Student: A tyrosine on one of the target's loops sits against the binder's second helix, at a site that also includes a methionine-rich helix. The target is a TFIIB-type domain-containing protein from Archaeoglobi, possibly just one domain of it, and the binder is an 85-residue minibinder.

Target sequence: MSLRILVCPVCNSTDVELDTGGVSGKYYCKNCGYIGSYVMEMTEGEYEEMHKMEEMKKEHDESK

Starting binder: HRRQMMAMLRRMRKLAEPFREKKHEVSSKLLRRILANFRRMADMFRFNGYYDIHDEAMEVIDDLKDLIKEVAKIEARRARSGHNQ

Folding the sequences together gives this model.
């Protein structure tokens, strides 16, 4: 069964939940605090490829 | 809410940068998935009345469409290079 994961459109974290206790229909990102009605969706493999590209950029910025 | 929309636009731009720098390593399939997500995000900006943010998002989308074409050509060249016997 092919599963898509939810990805925060602000920080690319997968720590995203649907807020069922609030105004409903909004997603909440535990990593950065984004709250909104839209999140990205992709397969785990797609996320890994995207994350790998972002990690290479971040490594350069933080290496010092 | 405008602050959050701006943050989403900034992320769209940041995602596009490493793909352009690493166009030989990224797949067109991933970029098409990202494009679909970006188009829905732009629609959200427009639907919520953030037309200035929507216009900027469309610029990112257009650049991504061009990158997808370039990556697809690279992928096709690699397939032909393996055929170069």
């Amino acid at each position: 069964m092919s599963l898509r994961i939810l990805v925060c459109p602000v920080c690319n974290s997968t720590d995203v939940e649907l807020d069922t206790g609030g105004v409903s229909g909004k997603y909440y990102c535990k990593n950065c605090g984004y709250i909104g009605s839209y999140v990205m969706e992709m397969t785990e493999g797609e996320y890994e490829e995207m994350h790998k590209m972002e990690e290479m950029k971040k490594e350069h910025d933080e290496s010092k | 809410h405008r602050r959050q929309m701006m943050a989403m636009l900034r992320r769209m731009r940041k995602l596009a940068e490493p793909f352009r720098e690493k166009k030989h390593e990224v797949s067109s399939k991933l970029l098409r998935r990202i494009l679909a997500n970006f188009r829905r995000m732009a629609d959200m900006f427009r639907f919520n009345g953030y037309y200035d943010i929507h216009d900027e998002a469309m610029e990112v989308i257009d650049d991504l469409k061009d990158l997808i074409k370039e990556v697809a050509k690279i992928e096709a060249r690699r397939a032909r290079s393996g055929h170069n016997q």

How should I judge each swap?

Tutor: Compare it with the reference, meaning the best design so far. Every structure and outcome here, including the contacts of that tyrosine, Tyr38, comes from computational prediction rather than measurement.

Student: If we make K22L in the binder's first helix, do we lose predicted affinity?

Tutor: No, we are predicted to gain it, and this variant becomes the reference. Like the lysine, Leu22 rests against the target's Met53 and Met56, and the binder's Glu25 now joins it there. A nonpolar side chain probably suits these methionines better than a charged one.

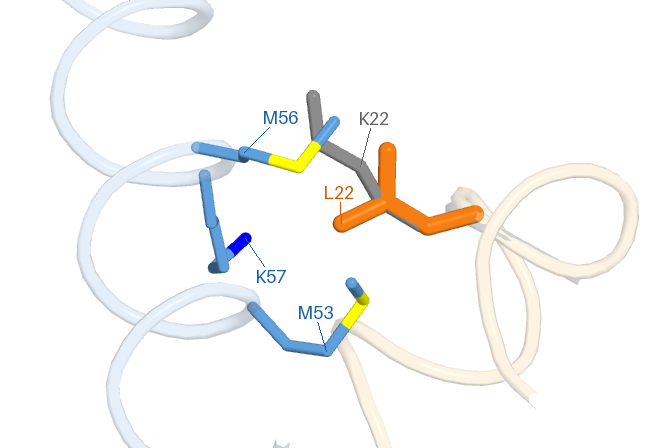
K22L beside target Met53, Met56 and Lys57, with the old side chain gray, the new one orange and target residues blue. Dashes in these pictures mark polar contacts in a single prediction; a bond that most other predictions lack is treated as absent in the text.

Student: Does R11E, in the same helix, sacrifice binding strength?

Tutor: No, predicted strength is about preserved, and the reference stays. Arg11 lies along the target's Pro9, Val10 and Cys11 and hydrogen-bonds to the Val10 backbone, whereas Glu11 only touches Val10. Binder Glu21 also loses its salt bridge to target Lys57, and binder Ile34 leaves target Met50. The contacts don't explain why these losses cost so little.

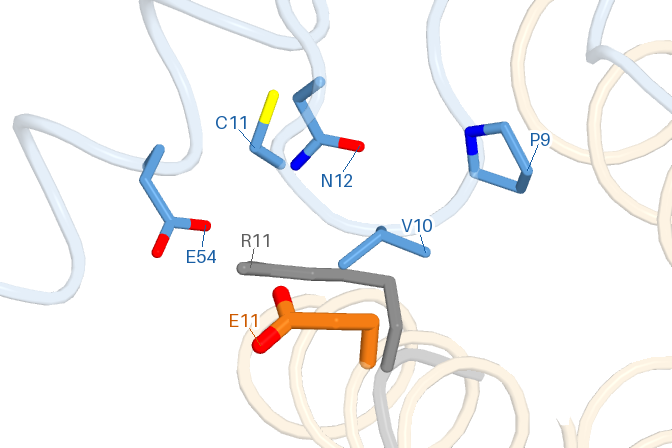
R11E with target Pro9, Val10, Cys11, Asn12 and Glu54.

Student: How would you characterise the impact of S27A, in the loop after that helix, on the bound state?

Tutor: The modelled bound state is destabilised, so we keep Ser27. Serine hydrogen-bonds to the target's Glu49 through both backbone and side chain. Alanine has no hydroxyl and only grazes that glutamate, which likely leaves the loop less well anchored.

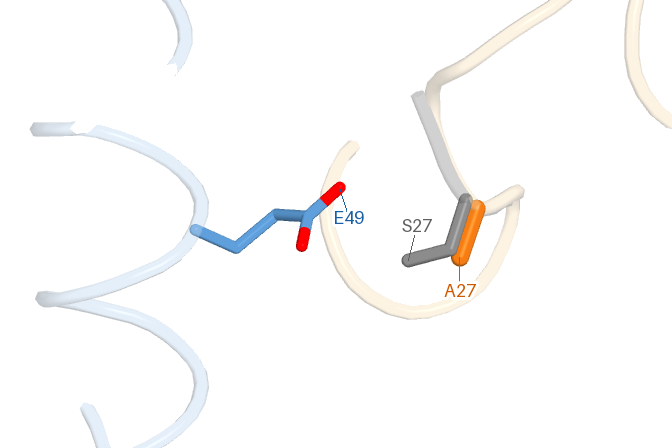
S27A beside target Glu49.

Student: Is L30I, in the second helix, better, worse or the same as the reference for binding?

Tutor: Far worse, by prediction. Leu30 nestles among the target's Glu46, Glu49 and Met50, but with isoleucine the binder cannot be placed reliably. The two are equal in size, so isoleucine's branching nearer the backbone may be a poor fit here.

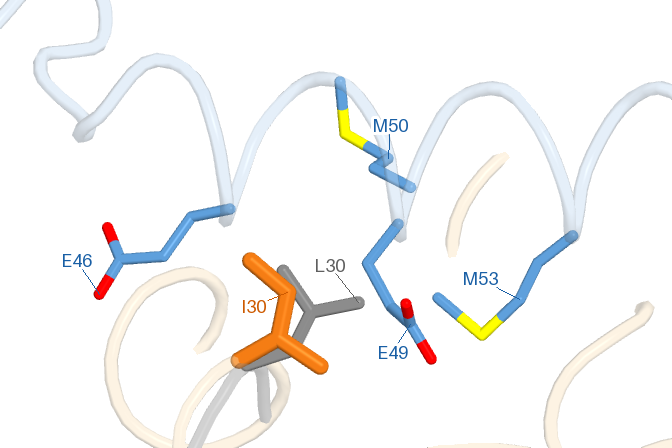
L30I with target Glu46, Glu49, Met50 and Met53.

Student: If we make R11P, do we lose affinity?

Tutor: Yes, predicted affinity falls, and the swap is dropped. The binder sits differently, with Pro11 meeting the target's Tyr38 and Met40 instead of the Pro9 to Cys11 stretch. Proline lacks the backbone hydrogen that a helix relies on, so it may distort the first helix.

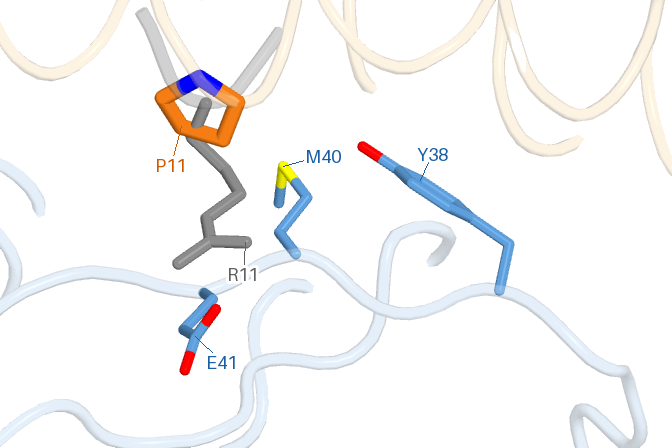
R11P with target Tyr38, Met40 and Glu41, the old binder laid onto the new pose.

Student: Does Q4M, near the start of the first helix, sacrifice binding strength?

Tutor: Yes, a great deal of predicted strength is sacrificed. In the reference, Gln4 leans on Tyr34 in a target strand, while the methionine variant has no trustworthy bound arrangement. Glutamine's polar tip may matter, though that contact alone doesn't explain so large a loss.

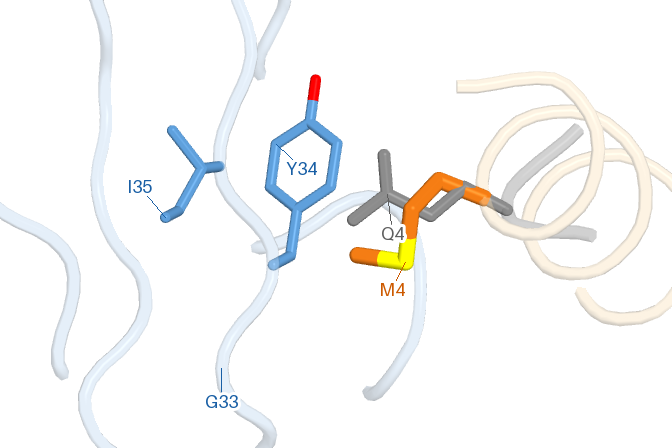
Q4M with target Gly33, Tyr34 and Ile35.

Student: What does V26Y, in the binder's loop, do to the bound state?

Tutor: It is predicted to be destabilised, so Val26 stays. Valine touches the target's Met53. With tyrosine the binder shifts, and the new residue hydrogen-bonds to target Tyr34 and the Ser37 backbone. Meanwhile binder Leu22 and Glu25 come off Met53, and binder Glu21 loses its salt bridge to target Lys57. The new bonds apparently don't repay that loss of grip.

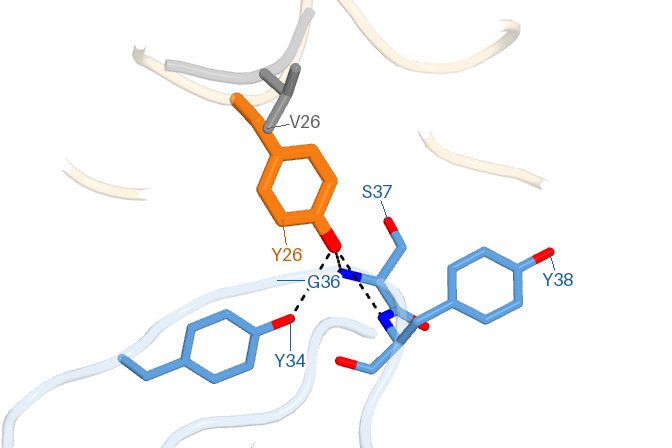
V26Y with target Tyr34, Gly36, Ser37 and Tyr38, the old binder laid onto the new pose.

Student: Is N37G, in the second helix, better, worse or the same as the reference?

Tutor: Far worse in the prediction. Asn37 hydrogen-bonds through its backbone to the target's Tyr38, lies against Met40 and bonds to the backbone of Glu41. With glycine, no dependable complex emerges. Removing the side chain probably takes away an anchor, and may also loosen the helix.

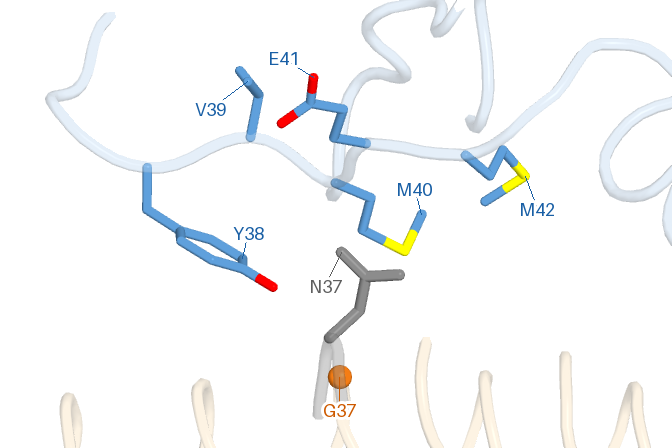
N37G with target Tyr38 through Met42.

Student: If we make Q4W, do we lose affinity?

Tutor: Yes, expected affinity falls sharply, and we keep Gln4 against the target's Tyr34. Tryptophan's large double ring may be hard to accommodate by this strand, but the variant's placement is too uncertain to show a cause.

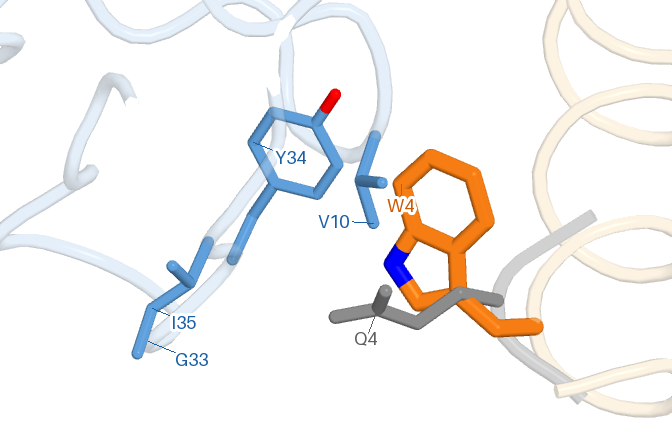
Q4W with target Val10, Gly33, Tyr34 and Ile35, the variant laid onto the earlier design's pose.

Student: Does N37L sacrifice binding strength?

Tutor: Yes, predicted strength drops steeply, and the binder finds no convincing position. Leucine is close to asparagine in size, but its side chain cannot hydrogen-bond to the target's Glu41 backbone. That suggests filling the space is not enough.

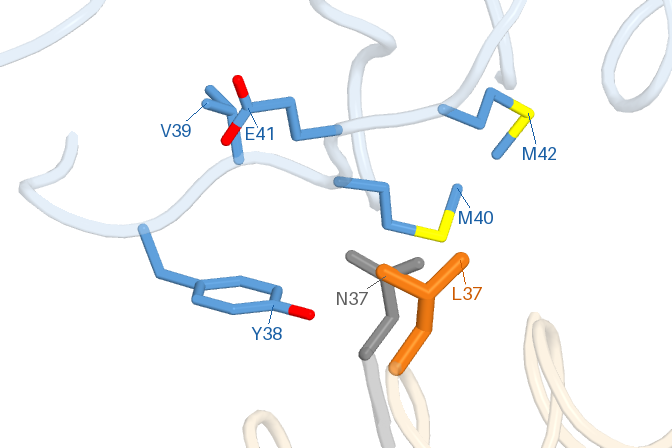
N37L with target Tyr38 through Met42.

Student: How would you characterise the impact of N37R on the bound state?

Tutor: The modelled bound state is greatly destabilised, again with no reliable placement. Arginine can donate hydrogen bonds, but it is long and charged. Taken with glycine and leucine, it suggests that the spot by the target's Met40 and Glu41 needs a short polar side chain, so Asn37 stays.

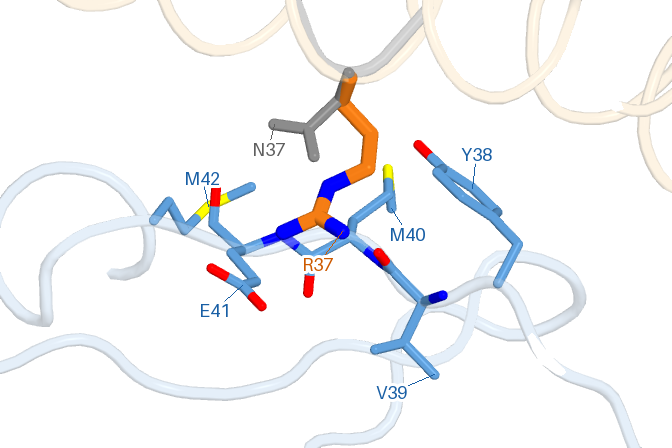
N37R with target Tyr38 through Met42, the variant laid onto the earlier design's pose.

Student: Is R33K, also in the second helix, better, worse or the same for binding?

Tutor: Worse, as computed, so we keep Arg33. Both residues touch the target's Met42 and form a salt bridge with Glu46. Lysine even avoids a close approach to the like-charged target Arg4, and binder Asn37 gains a hydrogen bond to target Tyr38. The contacts don't account for this round's result.

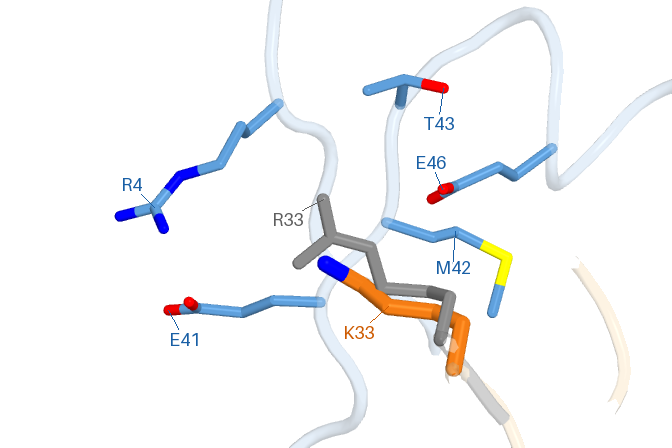
R33K with target Arg4, Met42 and Glu46.

Student: If we make P18I in the first helix, do we lose affinity?

Tutor: No, we gain a lot of predicted affinity, and this becomes the reference. Pro18 touches only the target's Lys57, while Ile18 also reaches Met53 and Glu54. Elsewhere, binder Asn37 gains a hydrogen bond to target Tyr38, though binder Ile34 leaves target Met50 and binder Lys14 nears the like-charged Lys57. Broader nonpolar packing and a more regular helix could both contribute.

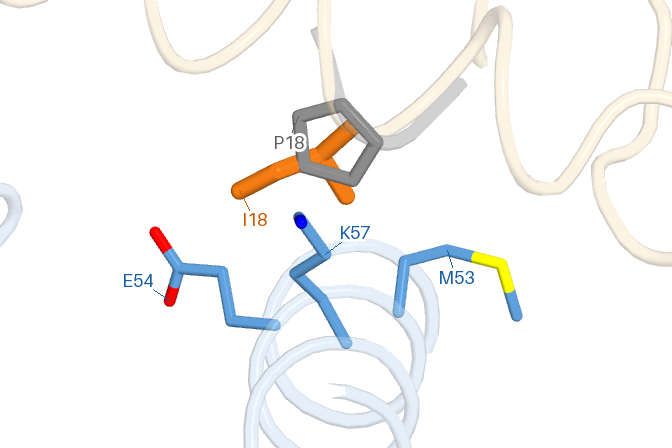
P18I with target Met53, Glu54 and Lys57.

Student: Does R77A, in the third helix, sacrifice binding strength?

Tutor: No, modelled strength is essentially preserved, and the reference is unchanged. Neither arginine nor alanine makes lasting contact with the target, which probably explains the indifference.

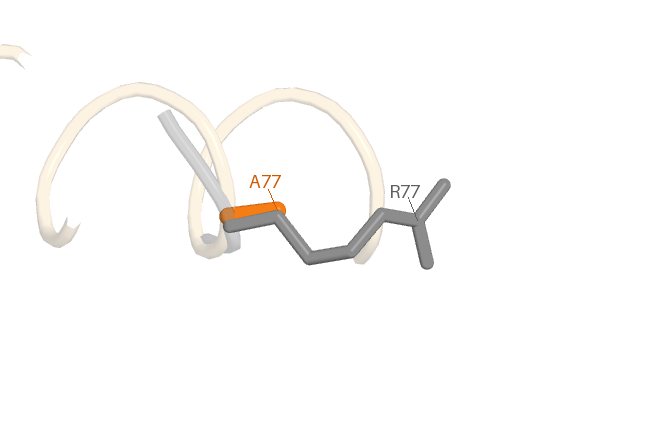
R77A, with no target residue close enough to be drawn.

Student: How does R11N affect the bound state?

Tutor: It is predicted to be stabilised, and the swap joins the reference. Going into this round, Arg11 touches the target's Cys11, bonds to the Val10 backbone and forms a salt bridge with Glu54. Asn11 instead tucks against target Pro9 and Val10, hydrogen-bonding to the Pro9 backbone and to Asn12. Binder Lys14 takes over the Glu54 bridge and no longer crowds Lys57, while binder Leu15 meets Asn12. A compact amide seems to fit this loop well, and the neutral result with glutamate also suggests that positive charge is dispensable here.

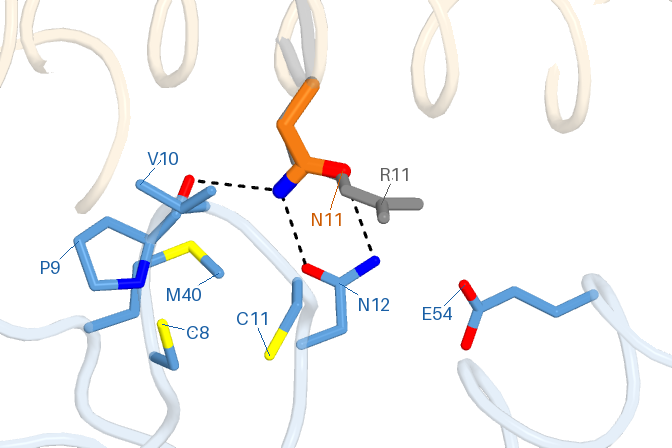
R11N with target Cys8 through Asn12, Met40 and Glu54.

Student: Is Q4Y better, worse or the same as the reference?

Tutor: About the same by prediction, so Gln4 stays. Here glutamine touches the target's Tyr34 and hydrogen-bonds to the Ile35 backbone. Tyrosine lies against both and bonds to the Gly33 backbone instead. Reaching the strand with a polar tip may be what methionine and tryptophan fail to do, although those swaps belong to an earlier reference.

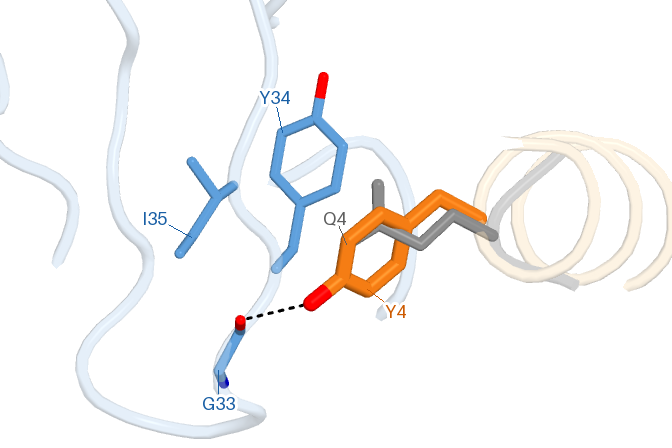
Q4Y with target Gly33, Tyr34 and Ile35.

Student: If we make F19I in the first helix, do we lose affinity?

Tutor: No, predicted affinity is roughly kept, and the reference retains Phe19. Either residue contacts the target's Met53, so a ring seems optional. Binder Ile34 regains target Met50, while binder Leu15, Ile18 and Glu25 lose touch with target Asn12, Glu54 and Met53, respectively.

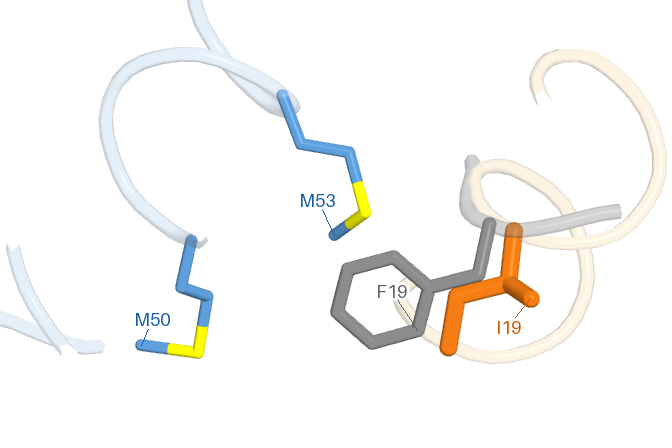
F19I with target Met50 and Met53.

Student: Does K14Q, in the same helix, sacrifice binding strength?

Tutor: No, computed strength is about preserved, and Lys14 stays. Glutamine gives up the salt bridge to the target's Glu54 and finds no steady partner, while binder Leu15 moves from target Asn12 to Glu54. The bridge appears to add little.

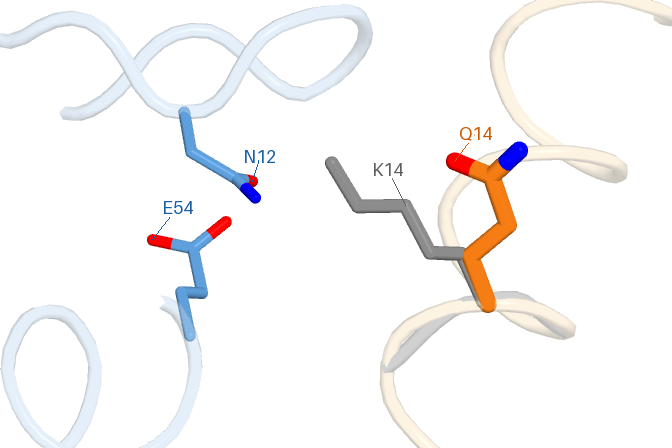
K14Q with target Asn12 and Glu54.

Student: Which design comes out best overall?

Tutor: The one carrying K22L, P18I and R11N, which is predicted to bind far better than the start.

Final binder: HRRQMMAMLRNMRKLAEIFRELKHEVSSKLLRRILANFRRMADMFRFNGYYDIHDEAMEVIDDLKDLIKEVAKIEARRARSGHNQ

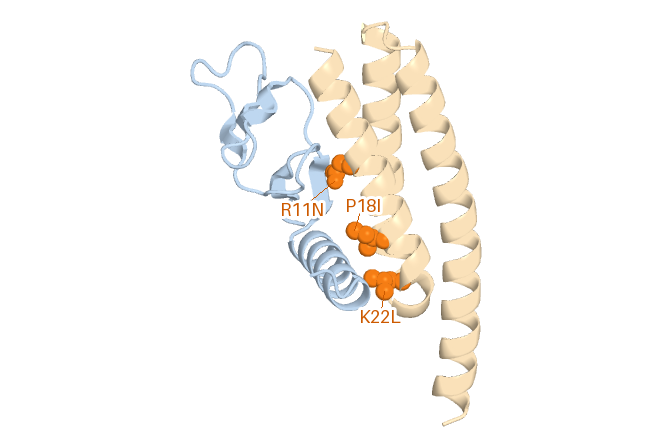
The whole final complex, with the target pale blue, the binder pale orange and the side chains that differ from the start as orange spheres.

Student: So what does this target want from a binder?

Tutor: The predictions favor nonpolar side chains against its methionine-rich helix: the binder's Ile18, Leu22, Val26 and either phenylalanine or isoleucine at 19 around target Met53, with Leu30 by target Met50. They also favor well-fitted polar groups, namely binder Asn37 by target Tyr38 and Glu41, Asn11 at the target's Pro9 to Asn12 loop, Ser27 at target Glu49, and glutamine or tyrosine at 4 by target Tyr34. At binder position 33, facing target Glu46, arginine does better than lysine, while the charges at binder positions 14 and 77 seem dispensable.

They argue against proline at binder positions 11 and 18, alanine at 27 and tyrosine at 26. Above all, they disfavor methionine or tryptophan at 4, isoleucine at 30, and glycine, leucine or arginine in place of Asn37.